# Editing an Antibody Against a Bacterial Carbohydrate-Binding Protein

The target is a carbohydrate-binding protein from a Bacillota bacterium, possibly one domain of it: MFKNGVLTPDMVSQGEPVTVEYDGLLSRCGADHIYLHYGFDGWHDSRTIPMSHRPVAGYMATVVADGSEEVNFCFKDSANNWDNNSGWNWNCKIK

The starting design is an antibody Fv, each chain numbered sequentially from 1: VH: QVQLLESGAVLARPGTSVKISCKASGFTLTDYSMHWVKQRPGQGLEWIGGNDAGLGETMYDPKFQGRVTITADTSTSTVFMELSSLRSEDTAVYYCARRLLSLLDYWGQGTLVTVSS VL: DIQMTQSPSSLSASVGDRVTITCKASQDIIKLLSWYQQKPEKAPKSLIYYADNLADGVPSRFSGSGSGTDYTLTISSLQPEDFATYYCLQFGNDPWTFGGGTKVEIK

Folding the sequences together gives this model.
């Protein structure tokens, strides 16, 4: 699924890795550090991890789909600016 | 709506340089990275490098490092590739392409560069 | 560098056949792989991104699959317009590398 500078799979199997790519608002405004904030099944067990930056390739992180219904995402920079898809966030379904 | 229009074919001699262009329309150049891909006659595709004009970033395949320069002019929405010290194996079609995350979603028509002595 | 081994290098098939093309990476590329179609003297056209997602406007007879090092492009029922050369491209590590291509010819 591609939406607003984010690419994730639409659906993954429980326990499988999910690769999230980001080239959205925070990246385009020149943030030097971007973090993936994610949780499960309505933001349970949420955590924040650094994303890896590659020149001309944007940001990426890989997480494990440890929920039962969905993985929820948004992004932040080191200055506590958030990109939450205008409040909608992003998700990937877990099957 | 998105178009990438490349400059015309070039005939060059070994040891010289060539600079080819890729004019973008239908999108804001500073929102995407732009990439160059080489294809020798009858052969496959090879990534050369890319430029992100919005972030001021450039990256090259090490095989081309030192001979290739990729630049952008945002005022004309144009990306350039300059290849120096030309050799016969540089005879190829050169494509520009726009990157959308893990996809090269739009491609130019290609520029044939012919290097002959 | 990640080596992409694409197979077969060529194949002959009839209209209506199921065609399968594979790319094998020398290391895990975490599904950061795209597929392209190229017709003679034309630029490549995007087909698949993130291993298994159809690009806009691509017919549903095309599908992608795979994870880790092994990836597959499938054409479920080959059409006359599908005779072309197909390439995979990995974005898992720089430099980005294409497979060697698969030429699909009419039998």
């Amino acid at each position: 699924m591609f939406k607003n500078g984010v690419l994730t799979p639409d659906m993954v199997s429980q326990g499988e890795p999910v690769t999230v790519e980001y080239d959205g608002l925070l990246s385009r405004c020149g943030a030097d550090h971007i973090y993936l904030h994610y949780g499960f099944d309505g933001w349970h067990d949420s955590r924040t991890i650094p994303m890896s930056h590659r020149p001309v390739a944007g940001y990426m992180a890989t997480v494990v789909a440890d929920g039962s219904e969905e993985v929820n995402f948004c992004f932040k920079d080191s200055a506590n600016n958030w990109d939450n898809n205008s409040g909608w966030n992003w998700n990937c379904k877990i099957k | 709506q998105v178009q990438l229009l490349e400059s015309g074919a070039v005939l060059a001699r070994p040891g010289t340089s060539v600079k080819i262009s890729c004019k973008a329309s239908g999108f804001t150049l500073t929102d995407y990275s732009m990439h160059w891909v080489k294809q020798r006659p009858g052969q496959g595709l090879e990534w050369i490098g890319g430029n992100d004009a919005g972030l001021g970033e450039t990256m090259y395949d090490p095989k081309f490092q030192g001979r290739v320069t990729i630049t952008a002019d945002t005022s004309t929405s144009t990306v350039f590739m300059e290849l120096s010290s030309l050799r016969s194996e540089d005879t190829a079609v050169y494509y520009c392409a726009r990157r959308l995350l893990s996809l090269l979603d739009y491609w130019g028509q290609g520029t044939l560069v012919t290097v002959s002595s | 560098d990640i080596q992409m081994t694409q197979s077969p290098s060529s194949l002959s098939a009839s209209v209506g056949d199921r065609v399968t093309i594979t790319c094998k990476a020398s290391q895990d590329i975490i599904k950061l792989l795209s597929w392209y179609q190229q017709k003679p003297e034309k630029a490549p056209k995007s087909l698949i991104y993130y291993a298994d997602n159809l690009a806009d406007g691509v017919p549903s007879r095309f599908s992608g699959s795979g994870s880790g090092t092994d990836y597959t492009l499938t054409i479920s029922s080959l059409q006359p317009e599908d005779f072309a050369t197909y390439y995979c491209l990995q974005f898992g590590n720089d430099p980005w590398t294409f497979g060697g291509g698969t030429k699909v010819e009419i039998k």

Structures and outcomes alike are computed: every change in binding reported here is a prediction, not a measurement.

## 1. Light chain, position 93

The edit is histidine in place of light Asn93, in CDR-L3. The asparagine only grazes target Arg54. The edit is predicted to leave the binder no more or less sticky toward the target, so it is not carried forward. Histidine makes the same slight contact with Arg54, which fits the flat result.

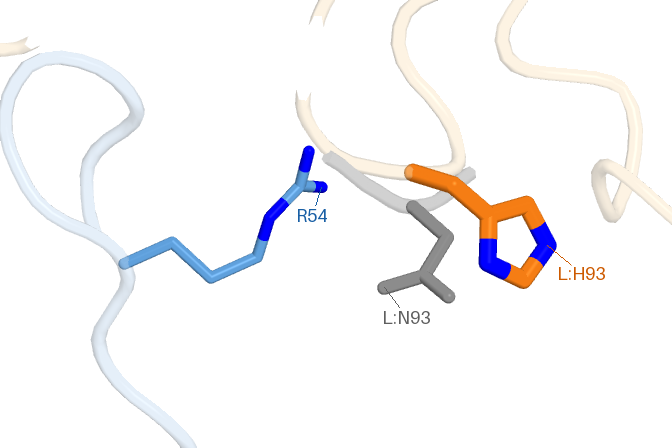
Close-up of histidine in place of light Asn93, with the old side chain gray, the new one orange and target Arg54 blue. Dashes in these pictures mark polar contacts in a single prediction; some don't hold up in repeat predictions, and the text doesn't count them.

## 2. Heavy 33 with light 50 and 92

Three edits arrive together: aspartate in place of heavy Ser33 (CDR-H1), methionine in place of light Tyr50 (CDR-L2) and leucine in place of light Gly92 (CDR-L3). Ser33 lies against target Val56 and hydrogen-bonds to its backbone. Tyr50 covers Pro9 and Thr19 and hydrogen-bonds to the backbone of Thr19. Gly92 offers its own backbone to Arg54.

Consider this trio, which is predicted to worsen binding by a large margin; the working design stands. The model finds no dependable placement, so new contacts cannot be read. Methionine cannot replace tyrosine's hydroxyl, a possible factor, but the three edits are not separated.

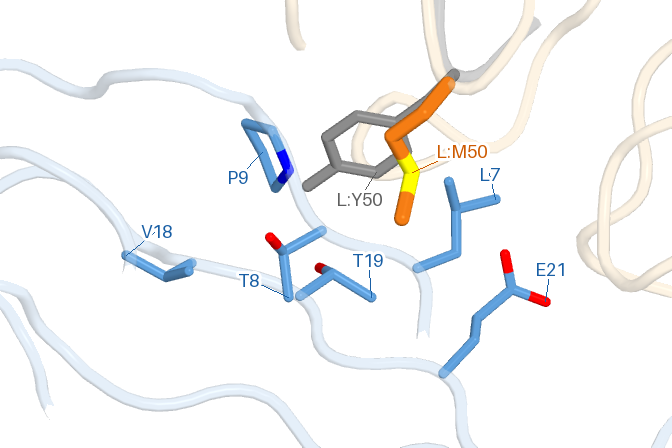
Close-up of methionine in place of light Tyr50, with target Leu7, Thr8, Pro9, Val18, Thr19 and Glu21.

## 3. Light chain, position 32

The edit is asparagine in place of light Leu32, in CDR-L1. The leucine rests against target Thr19, Glu21 and Met60. The binder bearing this edit is predicted to underperform the working design, and the edit is dropped. Asparagine keeps only a faint touch on Met60. Elsewhere, heavy Met59 gains contact with Pro55 and heavy Leu101 with Asp23, without making up the difference. A likely reason is that a shorter, polar side chain covers this patch less well than leucine.

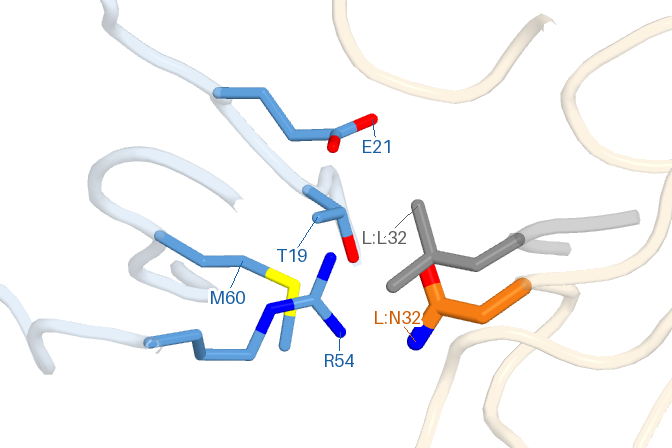
Close-up of asparagine in place of light Leu32, with target Thr19, Glu21, Arg54 and Met60.

## 4. Heavy 101 with light 32

Threonine replaces heavy Leu101, in CDR-H3, and phenylalanine replaces light Leu32. Heavy Leu101 spans target Phe2, Val6, Leu7 and Glu21; light Leu32 has the contacts described in step 3. Together the edits are predicted to make the binder far less sticky toward the target, and neither is kept. No trustworthy arrangement of the complex emerges. Threonine is smaller and more polar than leucine, which may cost greasy contact at 101, but the pair does not show which edit matters more.

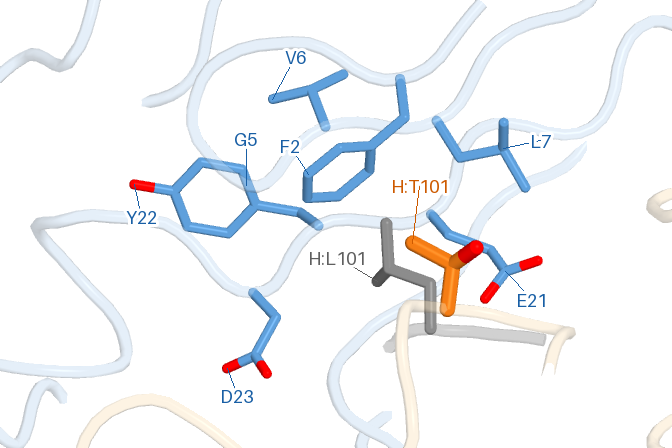
Close-up of threonine in place of heavy Leu101, with target Phe2, Gly5, Val6, Leu7, Glu21, Tyr22 and Asp23.

## 5. Heavy 102 with light 32

Arginine replaces heavy Ser102, in CDR-H3, and lysine replaces light Leu32. Ser102 hydrogen-bonds to target Glu21, which light Leu32 also touches. Consider this pair, which is predicted to worsen binding severely; the working design is unchanged. The model again gives no reliable pose. Both newcomers are positive and Glu21 is negative, so charge attraction alone would not foretell this result. The contacts leave it unexplained.

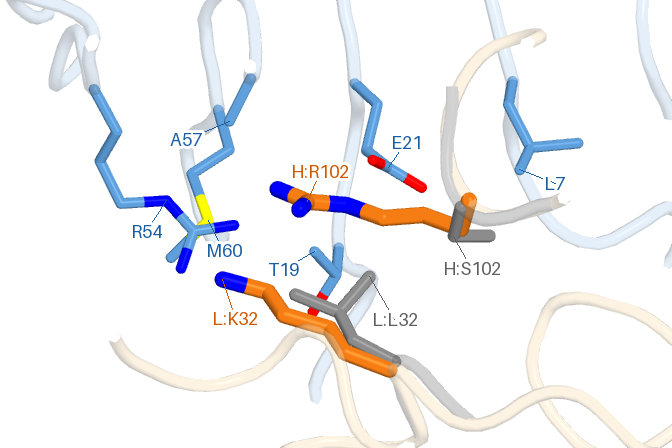
Close-up of lysine in place of light Leu32 and arginine in place of heavy Ser102, laid onto the earlier design's pose, with target Leu7, Thr19, Glu21, Arg54, Ala57 and Met60.

## 6. Light chain, position 53

The edit is tyrosine in place of light Asn53, in CDR-L2. The asparagine only brushes target Met1 and Asp10. The binder bearing tyrosine is predicted to outperform the working design, and the edit is carried forward. Tyrosine lies against Pro9 and Asp10 and hydrogen-bonds to the backbone of Asp10, while light Leu32 loses its contact with Met60. The larger aromatic side chain probably helps by reaching surface that asparagine hardly used.

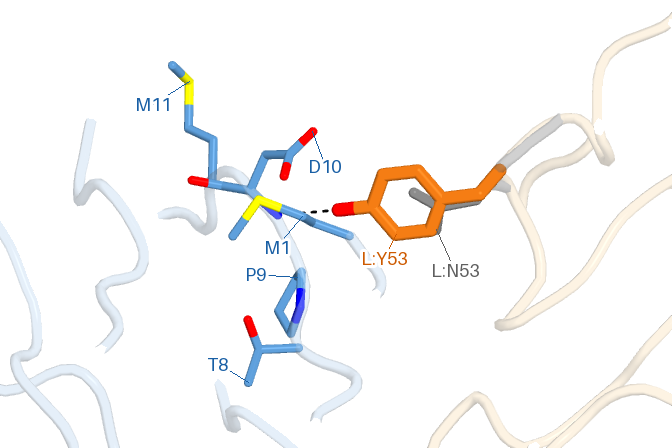
Close-up of tyrosine in place of light Asn53, with target Met1, Thr8, Pro9, Asp10 and Met11.

## 7. Light chain, position 92

The edit is serine in place of light Gly92, in CDR-L3, where the glycine's backbone hydrogen-bonds to target Arg54. It is predicted to render the binder neither more nor less sticky toward the target, and glycine stays. Serine keeps the same backbone bond, which plausibly accounts for the tie. Heavy Leu101 also gains contact with Asp23.

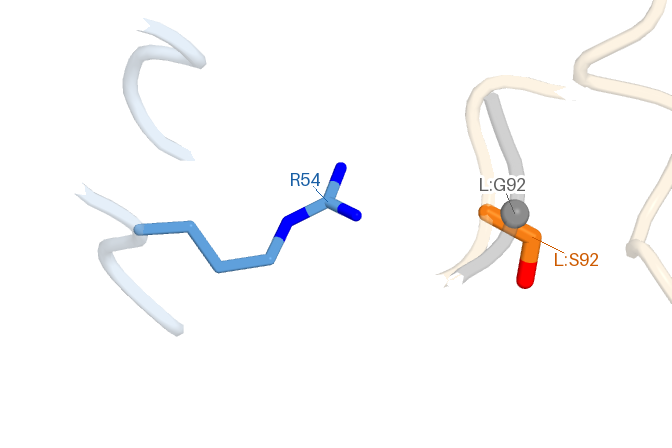
Close-up of serine in place of light Gly92, with target Arg54.

## 8. Heavy 55 with light 96

Lysine replaces heavy Leu55, in CDR-H2, and phenylalanine replaces light Trp96, in CDR-L3. Leu55 just reaches target Ser27 and Arg28; Trp96 rests against Ala57. Consider this pair, which is predicted to improve binding; both edits join the working design. Lysine forms a salt bridge with Asp23 and a hydrogen bond with Ser27, though it also sits near the like charge of Arg28. Phe96 makes only slight contact with Ala57. The new salt bridge is the likelier source of the gain, but the edits were not tested apart.

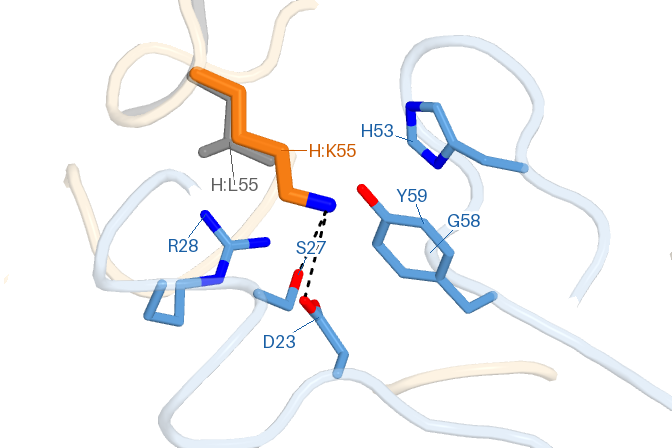
Close-up of lysine in place of heavy Leu55, with target Asp23, Ser27, Arg28, His53, Gly58 and Tyr59.

## 9. Heavy 53 with light 92

Proline replaces heavy Ala53, in CDR-H2, and serine again replaces light Gly92. Ala53 has no lasting target contact, and Gly92 now only skims Arg54 and Met60. The binder bearing both is predicted to perform like the working design, so neither is adopted. The edited positions touch the target much as before. Elsewhere, heavy Arg99 gains a salt bridge with Asp23 while light Asp94 loses one with Arg54; such an exchange may balance out.

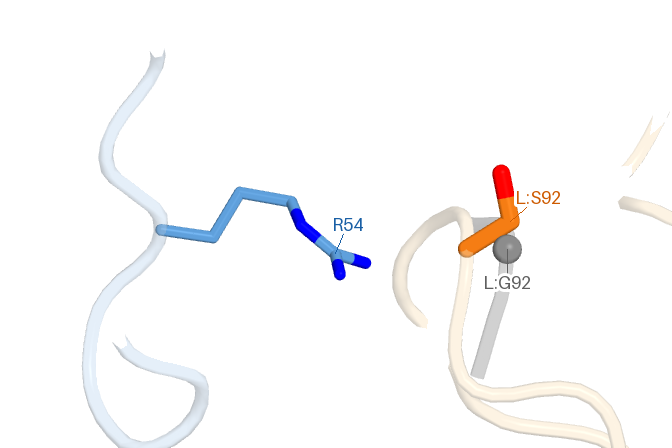
Close-up of serine in place of light Gly92, with target Arg54.

## 10. Heavy 32 and 102 with light 49

Histidine replaces heavy Tyr32 (CDR-H1), asparagine replaces heavy Ser102, and serine replaces light Tyr49 (framework). Tyr32 lightly meets target Arg28, Ser102 hydrogen-bonds to Glu21, and Tyr49 covers Met1 and Leu7. Together they are predicted to leave the binder's stickiness toward the target unchanged, and none is kept. Asn102 preserves the bond to Glu21 and adds contact there, while Ser49 retains little of tyrosine's contact. Heavy Lys55 exchanges its salt bridge with Asp23 for a hydrogen bond to His53. Gains and losses may offset one another.

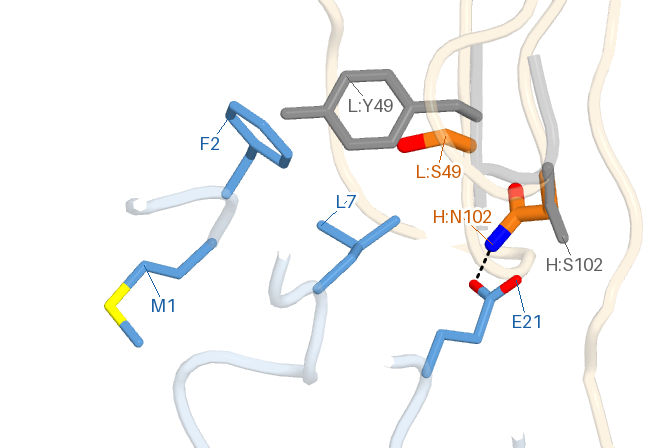
Close-up of asparagine in place of heavy Ser102 and serine in place of light Tyr49, with target Met1, Phe2, Leu7 and Glu21.

## 11. Heavy 50 with light 53

Isoleucine replaces heavy Gly50, in CDR-H2, and methionine replaces light Tyr53, the residue adopted in step 6. Gly50 scarcely meets target Val56; Tyr53 covers Met1 and Pro9 and hydrogen-bonds to the backbone of Asp10. Consider this pair, which is predicted to improve binding; both edits are carried forward. Met53 now leans on Asp10 without the hydrogen bond, and Ile50 still scarcely meets Val56. Heavy Trp47 gains contact with Val56, but Ser33 and His35 lose theirs. The contacts do not clearly explain the gain.

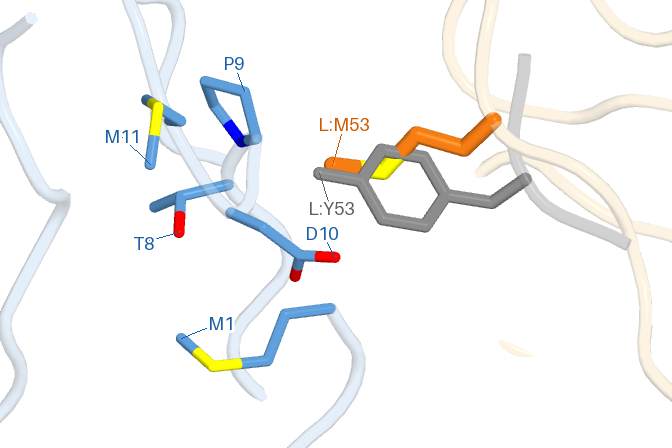
Close-up of methionine in place of light Tyr53, with target Met1, Thr8, Pro9, Asp10 and Met11.

## 12. Light chain, position 94

The edit is tyrosine in place of light Asp94, in CDR-L3. The aspartate lies against target Val56 and hydrogen-bonds to the backbone of Val56 and Ala57. The binder bearing tyrosine is predicted to underperform the working design badly, and aspartate stays. Tyr94 holds no steady contact, and heavy Trp47 also leaves Val56. Tyrosine is bulkier and lacks aspartate's acidic group, so it probably cannot take over those bonds.

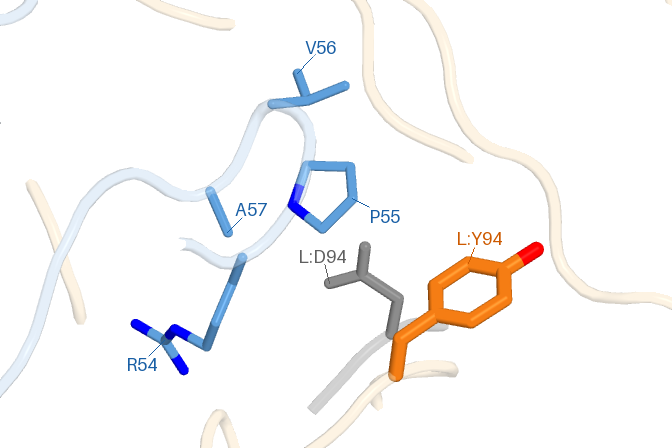
Close-up of tyrosine in place of light Asp94, with target Arg54, Pro55, Val56 and Ala57.

## 13. Light chain, position 92 again

Serine once more replaces light Gly92, now alone in the updated working design. The glycine barely meets target Ala57 and Met60. Here the edit is predicted to render the binder far less sticky toward the target, so it is left out. Ser92 gains a backbone hydrogen bond to Arg54, yet heavy Arg99 loses its salt bridge with Glu21. That loss could contribute, but why so small an edit would cause it is unclear.

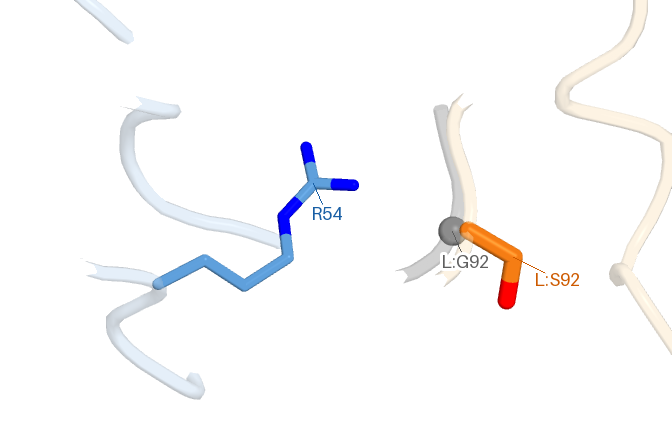
Close-up of serine in place of light Gly92, with target Arg54.

## 14. Heavy 31 and 33

Asparagine replaces heavy Asp31 and aspartate replaces heavy Ser33, both in CDR-H1. In the working design each original residue makes only light contact with target Arg28. Consider this pair, which is predicted to worsen binding greatly; neither edit is retained. The complex cannot be placed with confidence. One edit removes a negative charge near Arg28 and the other adds one, so a simple charge count does not settle the cause.

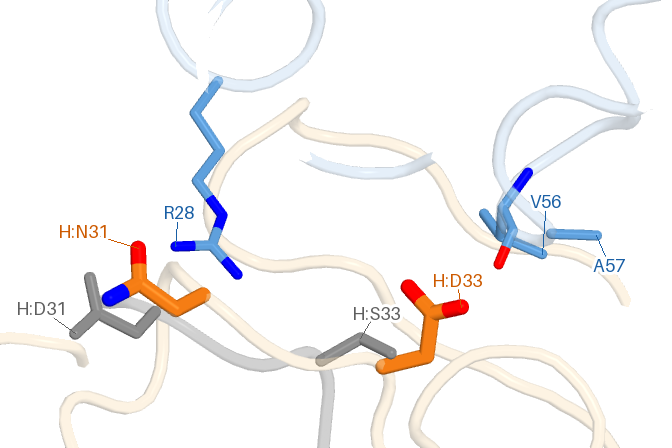
Close-up of aspartate in place of heavy Ser33 and asparagine in place of heavy Asp31, with target Arg28, Val56 and Ala57.

## 15. Light 32 and 94

Alanine replaces light Leu32 and tyrosine replaces light Asp94. Leu32 covers target Thr19 and Met60; Asp94 keeps its bonds to the backbone of Val56 and Ala57. The binder bearing both is predicted to fall far short of the working design, which remains as it was. Its pose is too uncertain to interpret. Tyrosine at 94 gave a similarly large predicted loss alone in step 12, so alanine's share stays unknown.

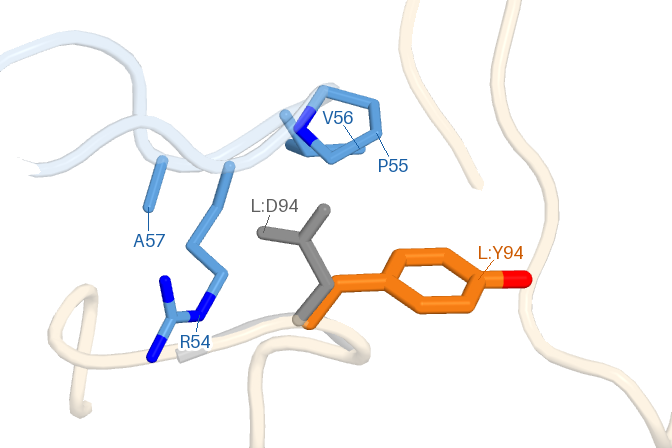
Close-up of tyrosine in place of light Asp94, laid onto the earlier design's pose, with target Arg54, Pro55, Val56 and Ala57.

## 16. Heavy 52 with light 49

Leucine replaces both heavy Asp52, in CDR-H2, and light Tyr49. Asp52 forms a salt bridge with target Arg28, despite the like charge of nearby Asp23; Tyr49 covers Phe2 and Leu7. The two edits are predicted to render the binder much less sticky toward the target, and both are discarded. No firm pose is available. Uncharged leucine cannot form the salt bridge with Arg28, a plausible contributor, though the pair leaves the blame shared.

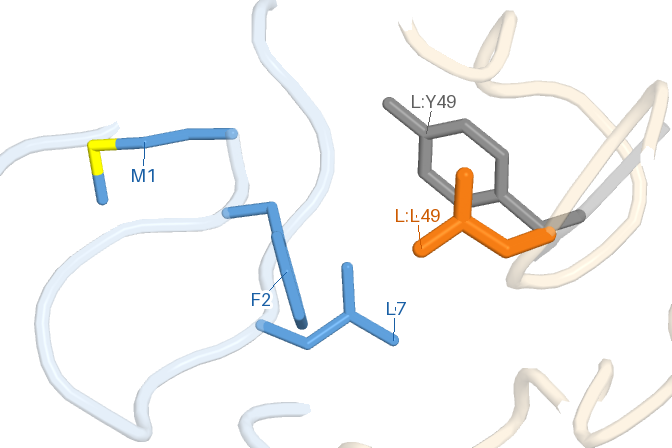
Close-up of leucine in place of light Tyr49, with target Met1, Phe2 and Leu7.

## 17. Heavy 50 and 104 with light 92

Glutamine replaces heavy Ile50, phenylalanine replaces heavy Leu104 (CDR-H3), and serine replaces light Gly92. Ile50 and Gly92 make only marginal contacts, with target Val56 and with Ala57 and Met60 respectively; Leu104 has no steady one. Consider this trio, which is predicted to improve binding; all three edits enter the working design. Gln50 now rests against Val56, Phe104 still has no steady contact, and Ser92 stays marginal. Better cover of Val56 may help, but the contacts do not show why serine, so costly alone in step 13, is accepted here.

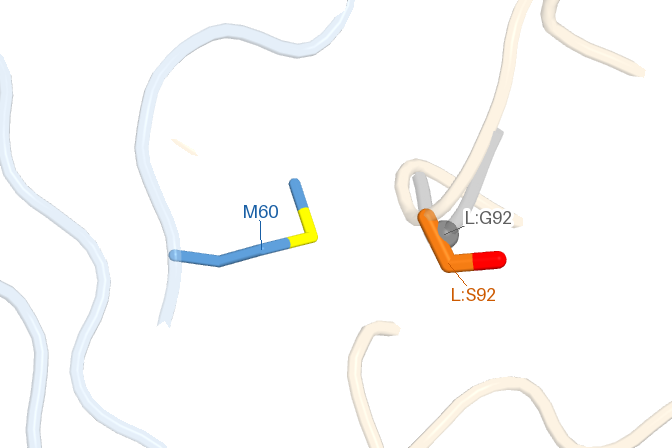
Close-up of serine in place of light Gly92, with target Met60.

## 18. Heavy 57 and 103

Arginine replaces heavy Glu57, in CDR-H2, and valine replaces heavy Leu103, in CDR-H3. Glu57 lightly meets target Pro55, while Leu103 lies against Phe2. The binder bearing both is predicted to underperform the working design by a wide margin, and neither edit is kept. The model offers no settled pose. Valine is shorter than leucine and may cover Phe2 less fully, but the charge reversal at 57 is not tested separately.

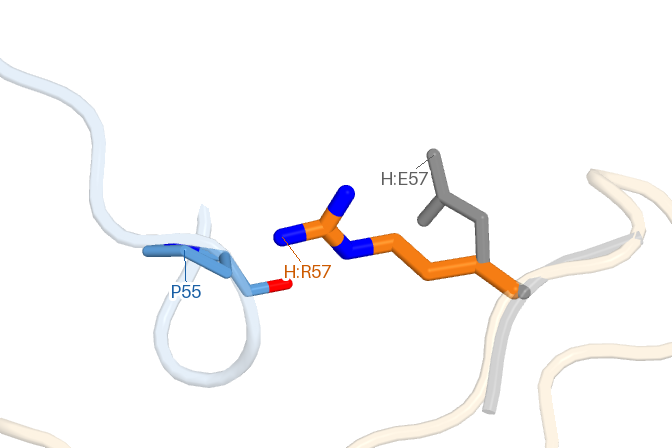
Close-up of arginine in place of heavy Glu57, laid onto the earlier design's pose, with target Pro55.

## The overall best

The best design is the one from step 17, predicted to bind far better than the start. It carries heavy Gln50, Lys55 and Phe104, and light Met53, Ser92 and Phe96: VH: QVQLLESGAVLARPGTSVKISCKASGFTLTDYSMHWVKQRPGQGLEWIGQNDAGKGETMYDPKFQGRVTITADTSTSTVFMELSSLRSEDTAVYYCARRLLSLFDYWGQGTLVTVSS VL: DIQMTQSPSSLSASVGDRVTITCKASQDIIKLLSWYQQKPEKAPKSLIYYADMLADGVPSRFSGSGSGTDYTLTISSLQPEDFATYYCLQFSNDPFTFGGGTKVEIK

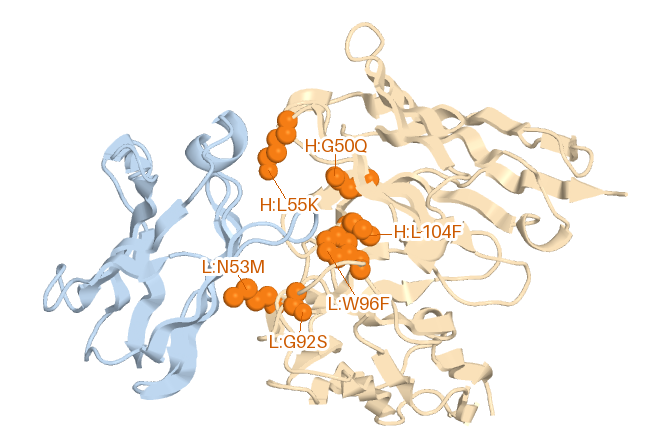
The whole final complex, target pale blue and binder pale orange, with the side chains that differ from the start as orange spheres.

## What this target wants from a binder

The predictions favor a greasy core ringed by well-placed charges. Heavy Leu100, Leu101 and Leu103 cover target Phe2 and its neighbors, and the results lean toward keeping leucine at 101 and 103, although both were edited only in pairs. Light Leu32 suits Thr19 and Met60: asparagine alone is predicted to be worse, and every other replacement appeared in a losing pair.

Around that core, heavy Arg99 pairs with Glu21, heavy Asp52 with Arg28, and heavy Lys55 with Asp23. Light Asp94 has the clearest support, since tyrosine alone brings a large predicted loss. Light 53 favors a side chain with more reach than asparagine; tyrosine helped alone, methionine within a pair. Heavy 50 accepts glutamine, which touches Val56.

The predictions advise against aspartate at heavy 33, which appeared in two badly losing combinations, and against arginine at heavy 102, where serine or asparagine can bond to Glu21. Light 92 calls for caution: serine there was neutral, harmful or part of a gain, depending on the surrounding design, so it is best judged afresh each time.